Client: The target is a translation initiation factor from Oligoflexus: MADKLVYVTGKGSTRKDDKTKSWQAAAGPTKMRLEMKGRGGKTVTVLWNFPFSEEEVKALVKAIQQRSACGATLKDGRAEFQGDVKDKALAYFQEQGWKLQQAGG

The starting nanobody is: QVQLVESGGGLVQAGGSLRLSCGASGTIDSIVKMGWYRQASGKQRELVASIFMNVLTKYADSVKGRFTISRDNAKNTVYLQMNSLKPEDTAVYYCKAEVYENGRLLDYWGQGTQVTVSS

Predicted structure:
């Protein structure tokens, strides 16, 4: 006999801020943009405004870096990936059930 | 918005097992994290286990090695397999989903399900 309890809540609540000492989760939404770095014009893909803990963001950055086979850095809540990995990052987030907001061209 | 449906709670003898399920419906393509929290009488609600985007799982120290969280991405369902249950595991267990909605990350909670472990 299946033992089921069914509860339905139709209301979400606003996420509370992360209380870690050196990291402050943003309110969101996470955004992505292509940027040109330096006078040589190298393309980078930048993500910022993560509403997650530092540990969670580090895990995301590592996963995207591995899928894209690119260098990446995370500093001050901003992740930079070498090259144009926009489509791969979007595909990765879609696979995980999360859509990020693109900003600018 | 997301609706969370919990099942699997109940009364079990110490040393026994239970499997909790929580199914999410609604804006399910935007769920980035699911997990289980519990609240024993007179205590604060605590994280039991969570799974973030298939890349990070976390467990409370008190349940490591005994409980296992898993997620069925096709069904947007999270499970908590609870083995070697102890009376100290007695609590109301709550499912939580963190959902990206309208440019914000929002928390959704189930109503909770009682787990009672008798000695």
């Amino acid at each position: 006999m299946a033992d089921k309890l069914v509860y339905v809540t139709g209301k979400g609540s606003t996420r509370k801020d992360d209380k870690t000492k050196s990291w402050q989760a943003a309110a969101g939404p996470t955004k992505m943009r292509l940027e040109m770095k330096g006078r040589g014009g190298k393309t980078v893909t930048v993500l910022w405004n993560f509403p997650f803990s530092e540990e969670e963001v580090k895990a995301l950055v590592k996963a995207i870096q591995q899928r894209s086979a690119c260098g990446a850095t995370l500093k001050d809540g901003r992740a930079e990936f070498q090259g144009d990995v926009k489509d791969k990052a979007l595909a990765y987030f879609q696979e995980q059930g999360w859509k990020l907001q693109q900003a600018g061209g | 918005q997301v609706q969370l449906v919990e099942s699997g709670g109940g009364l079990v003898q110490a040393g026994g097992s239970l499997r909790l399920s929580c199914g999410a419906s609604g804006t399910i393509d935007s769920i980035v994290k699911m997990g289980w929290y519990r609240q024993a009488s007179g205590k604060q609600r605590e994280l039991v286990a969570s799974i973030f985007m298939n890349v990070l799982t976390k467990y409370a120290d008190s349940v490591k090695g005994r409980f296992t969280i898993s997620r069925d991405n096709a069904k947007n369902t999270v499970y908590l397999q609870m083995n070697s249950l102890k009376p100290e595991d007695t609590a109301v267990y709550y499912c939580k989903a963190e959902v990206y909605e309208n440019g914000r990350l929002l928390d959704y909670w189930g109503q909770g399900t009682q787990v009672t472990v008798s000695s």

Consultant: All structures and binding changes here are computed predictions, not laboratory measurements.

Client: Numbering each chain sequentially, what does the binder swap I31D do? In CDR1, I31 shares a backbone hydrogen bond with target G97.

Consultant: The modelled interface deteriorates sharply, leaving no reliable pose. Aspartate could make the same backbone bond, so its charge may instead unsettle the loop. The starting design remains the template, our best so far.

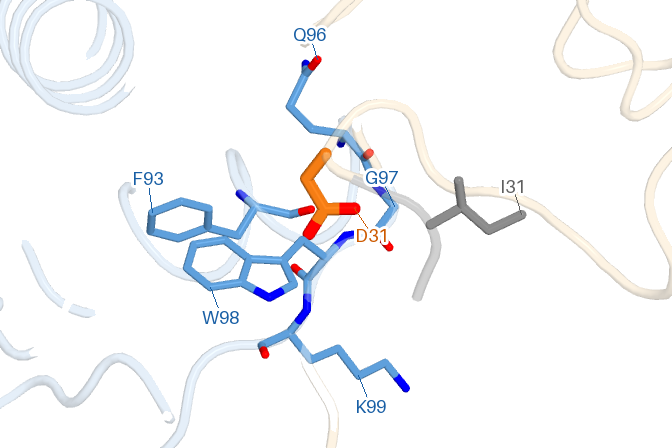
I31D overlaid on the template's pose near target G97 and W98, with the old side chain gray, the new one orange and target residues blue. Here and below, any dashes link polar atoms that lie close in one sampled model; the description keeps to bonds found in a majority of the models.

Client: What about S30N with E98L? Binder S30 bonds backbone to backbone with target G97, while E98 in CDR3 has no lasting contact.

Consultant: The modelled interface holds level, so the template stays. N30 rests against target W98 and bonds to the K99 backbone, while L98 remains unengaged. Binder V55 gains target Y92 and binder L105 loses target F52, changes that may cancel out.

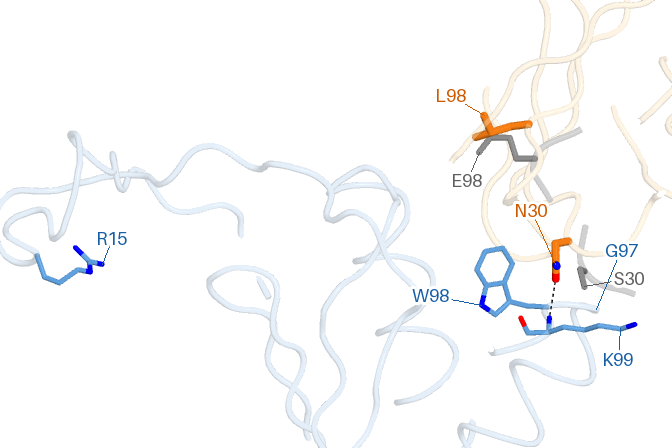
S30N and E98L, with target R15, G97, W98 and K99.

Client: And Y108L, at a CDR3 position with no consistent target contact?

Consultant: Little changes, and the swap is dropped. The pose moves, but leucine finds no partner either, suggesting this position contributes little.

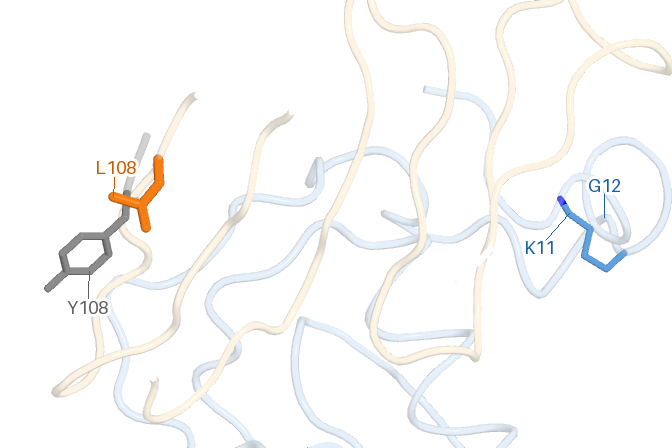
Y108L, with target K11 and G12.

Client: K33 in CDR1 forms a salt bridge with target E56. How does K33S fare?

Consultant: The modelled interface deteriorates. Serine only grazes E56, binder E98 ends up near that same acid, and binder F52 and M53 lose target L60. The lysine probably both anchors the pose and offsets repulsion between the glutamates.

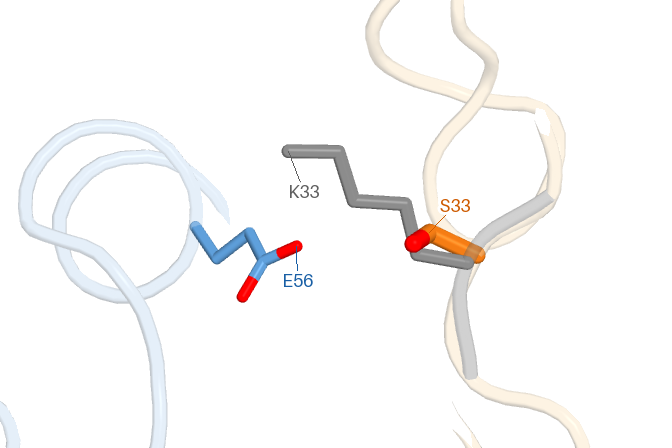
K33S beside target E56, with the old binder overlaid on the new pose.

Client: What does S30V do, where the binder's backbone bonds to target G97?

Consultant: It leaves the modelled interface much as it was, and is not kept. Valine lies against target G97 and W98, perhaps trading the hydrogen bond for packing of similar worth.

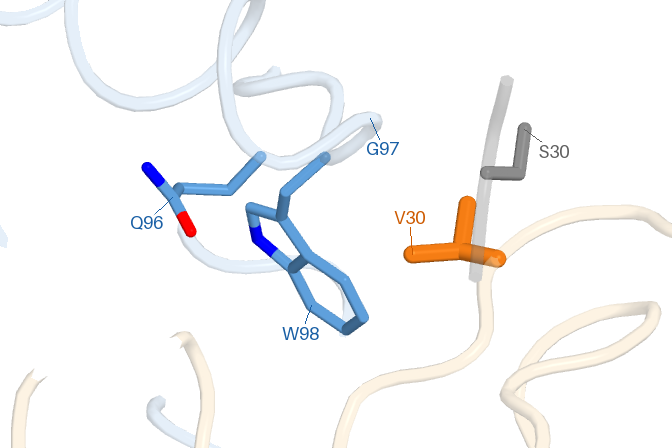
S30V, with target Q96, G97 and W98.

Client: L105 in CDR3 sits against target P51 and F52. What happens with L105F?

Consultant: The modelled interface improves, and this variant becomes the template. Phenylalanine meets the same two residues in an adjusted pose. Its broad aromatic face plausibly fits their rings better than leucine does.

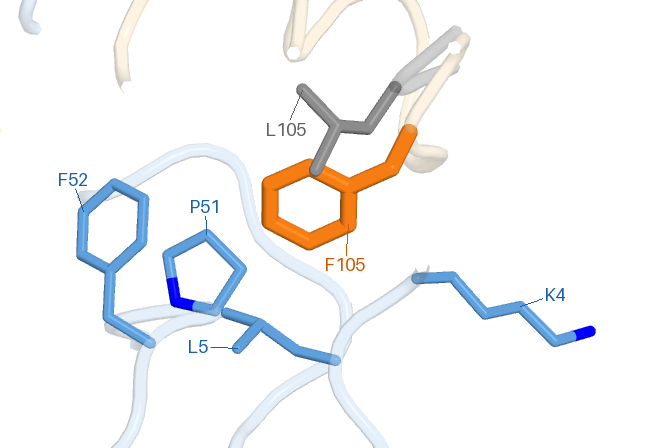
L105F near target P51 and F52, with the old binder overlaid on the new pose.

Client: How about L56G with Y100I? L56 in CDR2 lies along target E55 and E56. Y100 in CDR3 touches target P51 and W98 and hydrogen-bonds to the A27 backbone.

Consultant: There is a large deterioration, and no dependable pose emerges. Glycine removes a packing side chain, and isoleucine lacks tyrosine's ring and hydroxyl. Either loss could be responsible.

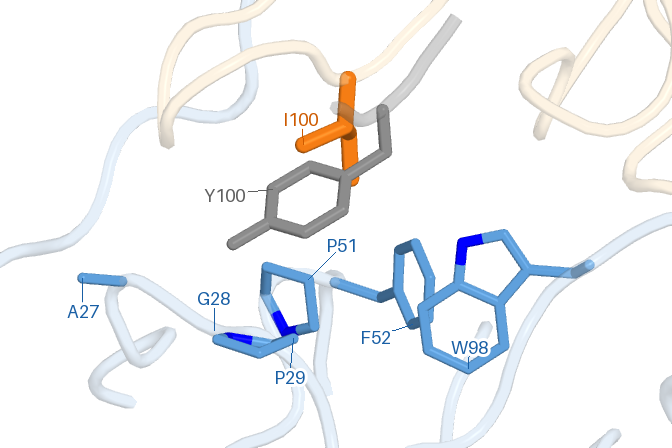
Y100I overlaid on the template's pose near target A27, P51 and W98.

Client: And F105Q, replacing the binder ring that meets target P51 and F52?

Consultant: With glutamine, the modelled interface deteriorates. Q105 keeps no stable contact. Taken with leucine and phenylalanine, this suggests that the patch prefers a large nonpolar partner.

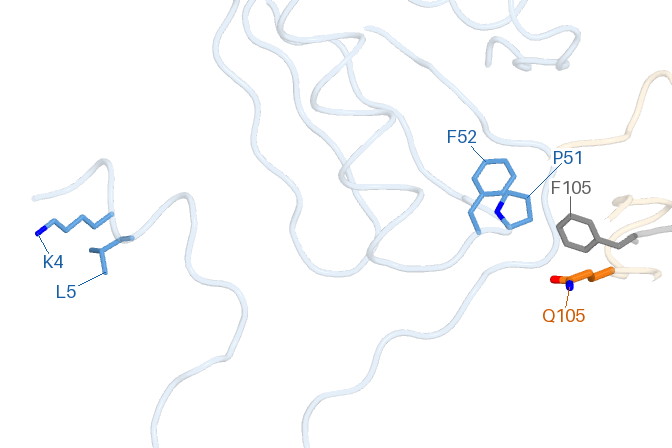
F105Q, with target K4, L5, P51 and F52.

Client: What of V32Y with F52Y? V32 in CDR1 touches target F52 and W98. The binder's own F52, in CDR2, touches target F52, E56 and L60.

Consultant: The modelled interface deteriorates severely, with no trustworthy placement. Added bulk at 32 or a buried hydroxyl at 52 could disrupt this hydrophobic cluster, but the variant cannot separate the two.

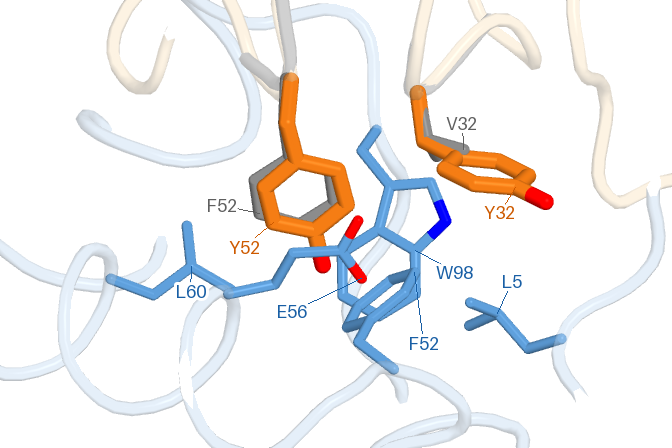
V32Y and F52Y overlaid on the template's pose near target F52, E56, L60 and W98.

Client: What does L56F do alone, given that binder leucine's contact with target E55 and E56?

Consultant: It makes the modelled interface deteriorate greatly, and the pose becomes uncertain. A rigid ring may not fit where leucine lies against the glutamates.

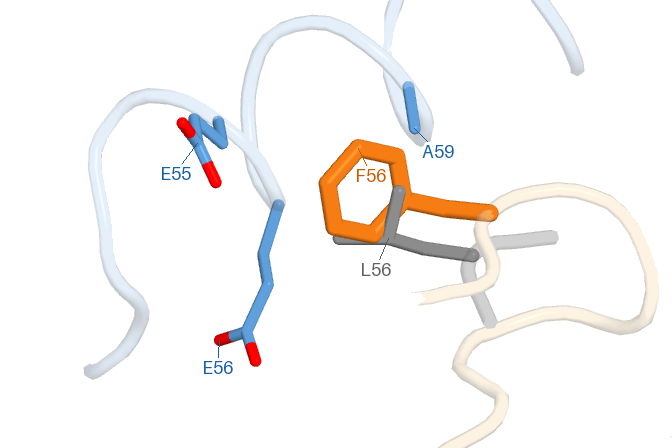
L56F, with target E55, E56 and A59.

Client: How does S30T with G103L turn out? Binder S30 has its backbone bond to target G97, and G103 in CDR3 just brushes target A27.

Consultant: The modelled interface improves, and both swaps enter the template. T30 bonds to the target's G97 backbone while nestling against G97 and W98, and L103 skims target A27, G28 and P29. As the pose moves, binder N54 gains hydrogen bonds to target Y92 and Q96. Threonine may combine serine's bonding with valine's packing, though neither swap can be credited alone.

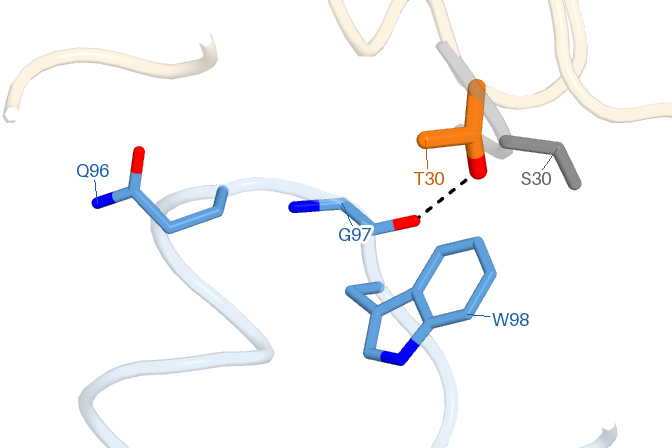
S30T, with target Q96, G97 and W98.

Client: D29 in CDR1 has no persistent target contact. What follows from D29G?

Consultant: An improvement in the modelled interface makes this the new template. Glycine has no stable contact either, and binder N54 loses a hydrogen bond to target Q96, so the contacts do not explain the gain.

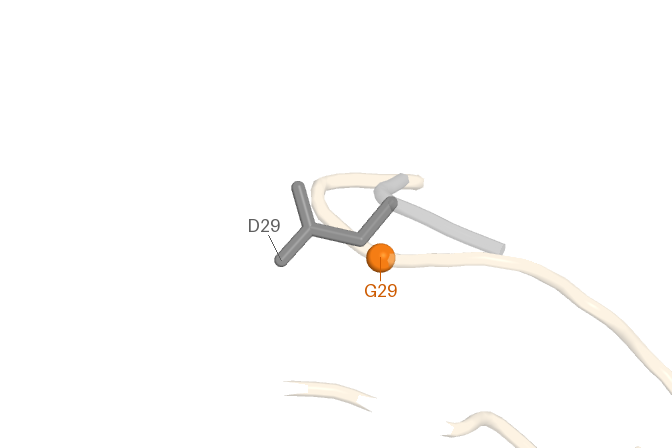
D29G, with no target residue near enough to draw.

Client: What about L56R with Y100I? Binder L56 still meets target E55 and E56, and binder Y100 meets target A27, P51 and W98.

Consultant: The modelled interface deteriorates steeply, and no pose is convincing. Arginine might seem suited to the glutamates, but any benefit could be masked by losing the tyrosine. Both variants containing Y100I fare badly, yet both also alter L56.

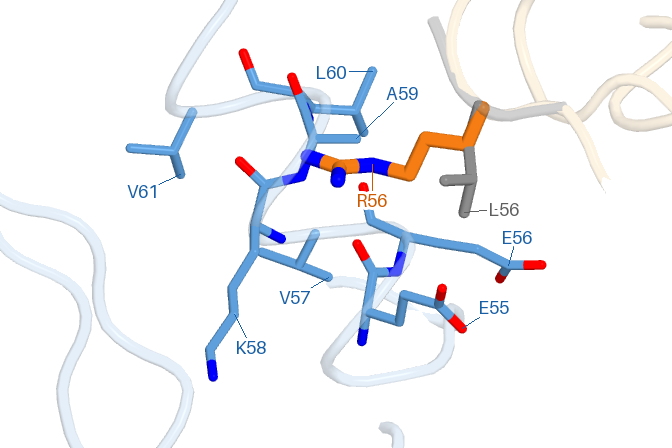
L56R overlaid on the template's pose near target E55, E56 and A59.

Client: And binder F52I, at the ring touching target F52, E56 and L60?

Consultant: Here the modelled interface deteriorates drastically, leaving the placement unresolved. Being hydrophobic seems insufficient, and the ring's shape and reach probably matter.

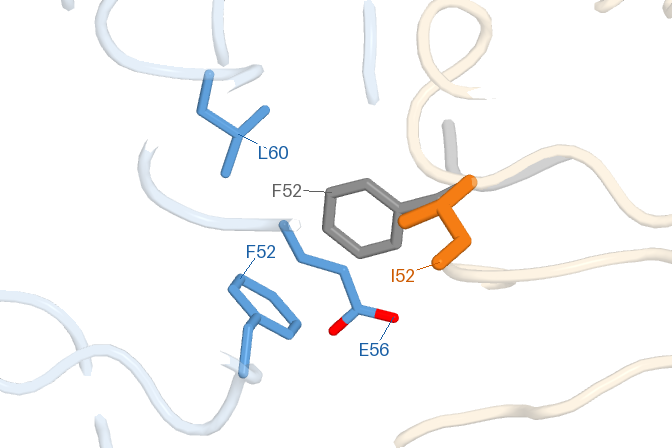
F52I overlaid on the template's pose near target F52, E56 and L60.

Client: L106 in CDR3 has no regular target partner. What does L106V do?

Consultant: The modelled interface is essentially unchanged, so the template stands. The pose shifts, but valine also stays out of contact, which may explain the indifference.

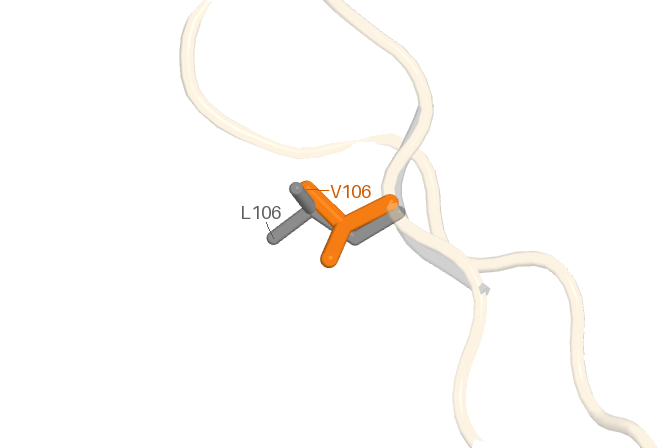
L106V, with no target residue close enough to show.

Client: How about T30L with N54Q? Binder T30 bonds to target G97 and touches W98, while N54 in CDR2 now only brushes target Q96.

Consultant: The modelled interface deteriorates heavily. L30 touches target Q96, G97 and W98 but lacks the hydrogen bond, and Q54 still only grazes Q96. Binder N73 gains a bond to Q96, but binder V32 and Y100 both lose W98. Leucine may push them off that ring, though N54Q could share the blame.

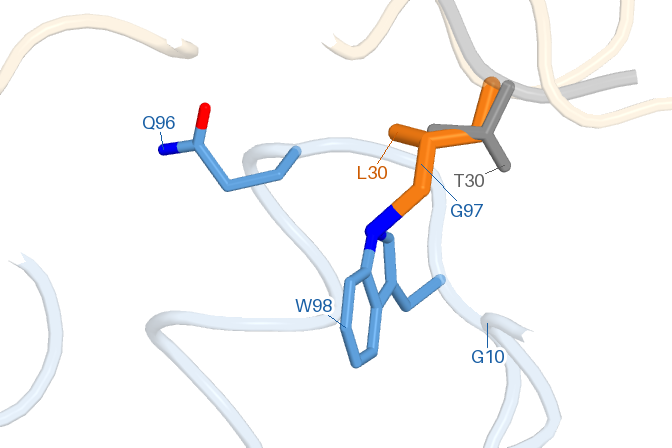
T30L near target Q96, G97 and W98, with the old binder overlaid on the new pose.

Client: Which design is best overall?

Consultant: The one carrying D29G, S30T, G103L and L105F, whose modelled interface is confidently predicted and greatly improved over the start: QVQLVESGGGLVQAGGSLRLSCGASGTIGTIVKMGWYRQASGKQRELVASIFMNVLTKYADSVKGRFTISRDNAKNTVYLQMNSLKPEDTAVYYCKAEVYENLRFLDYWGQGTQVTVSS

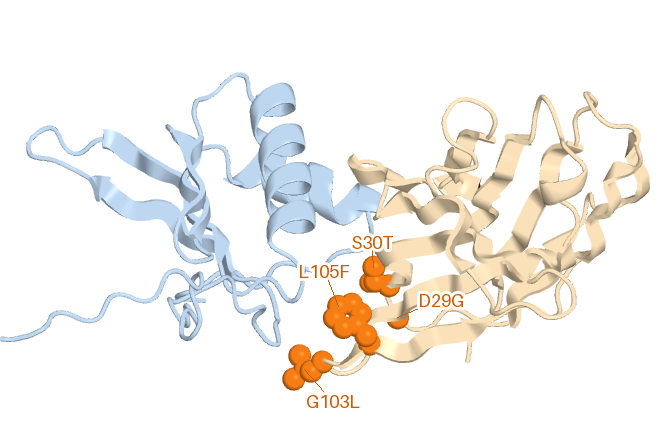
The final complex, with the target pale blue, the binder pale orange and side chains that differ from the start as orange spheres.

Client: So what does this target want from a binder?

Consultant: The predictions favor hydrophobic cover for target P51, F52, L60 and W98, supplied by binder V32, M53 and aromatic rings at 52, 100 and 105. Alongside, binder K33 and K58 pair with target E56 and E55 respectively, and binder L56 lies against both acids. At binder position 30, they favor a compact residue that can both pack and hydrogen-bond at target G97. Glycine is preferred to aspartate at 29 for unclear reasons, while L103's own contribution is unresolved.

They disfavor aspartate at binder 31, loss of the charge at 33, isoleucine at 52, phenylalanine at 56 and glutamine at 105. Paired swaps also suggest caution about extra bulk at 30 or 32, and about removing the tyrosine at 100.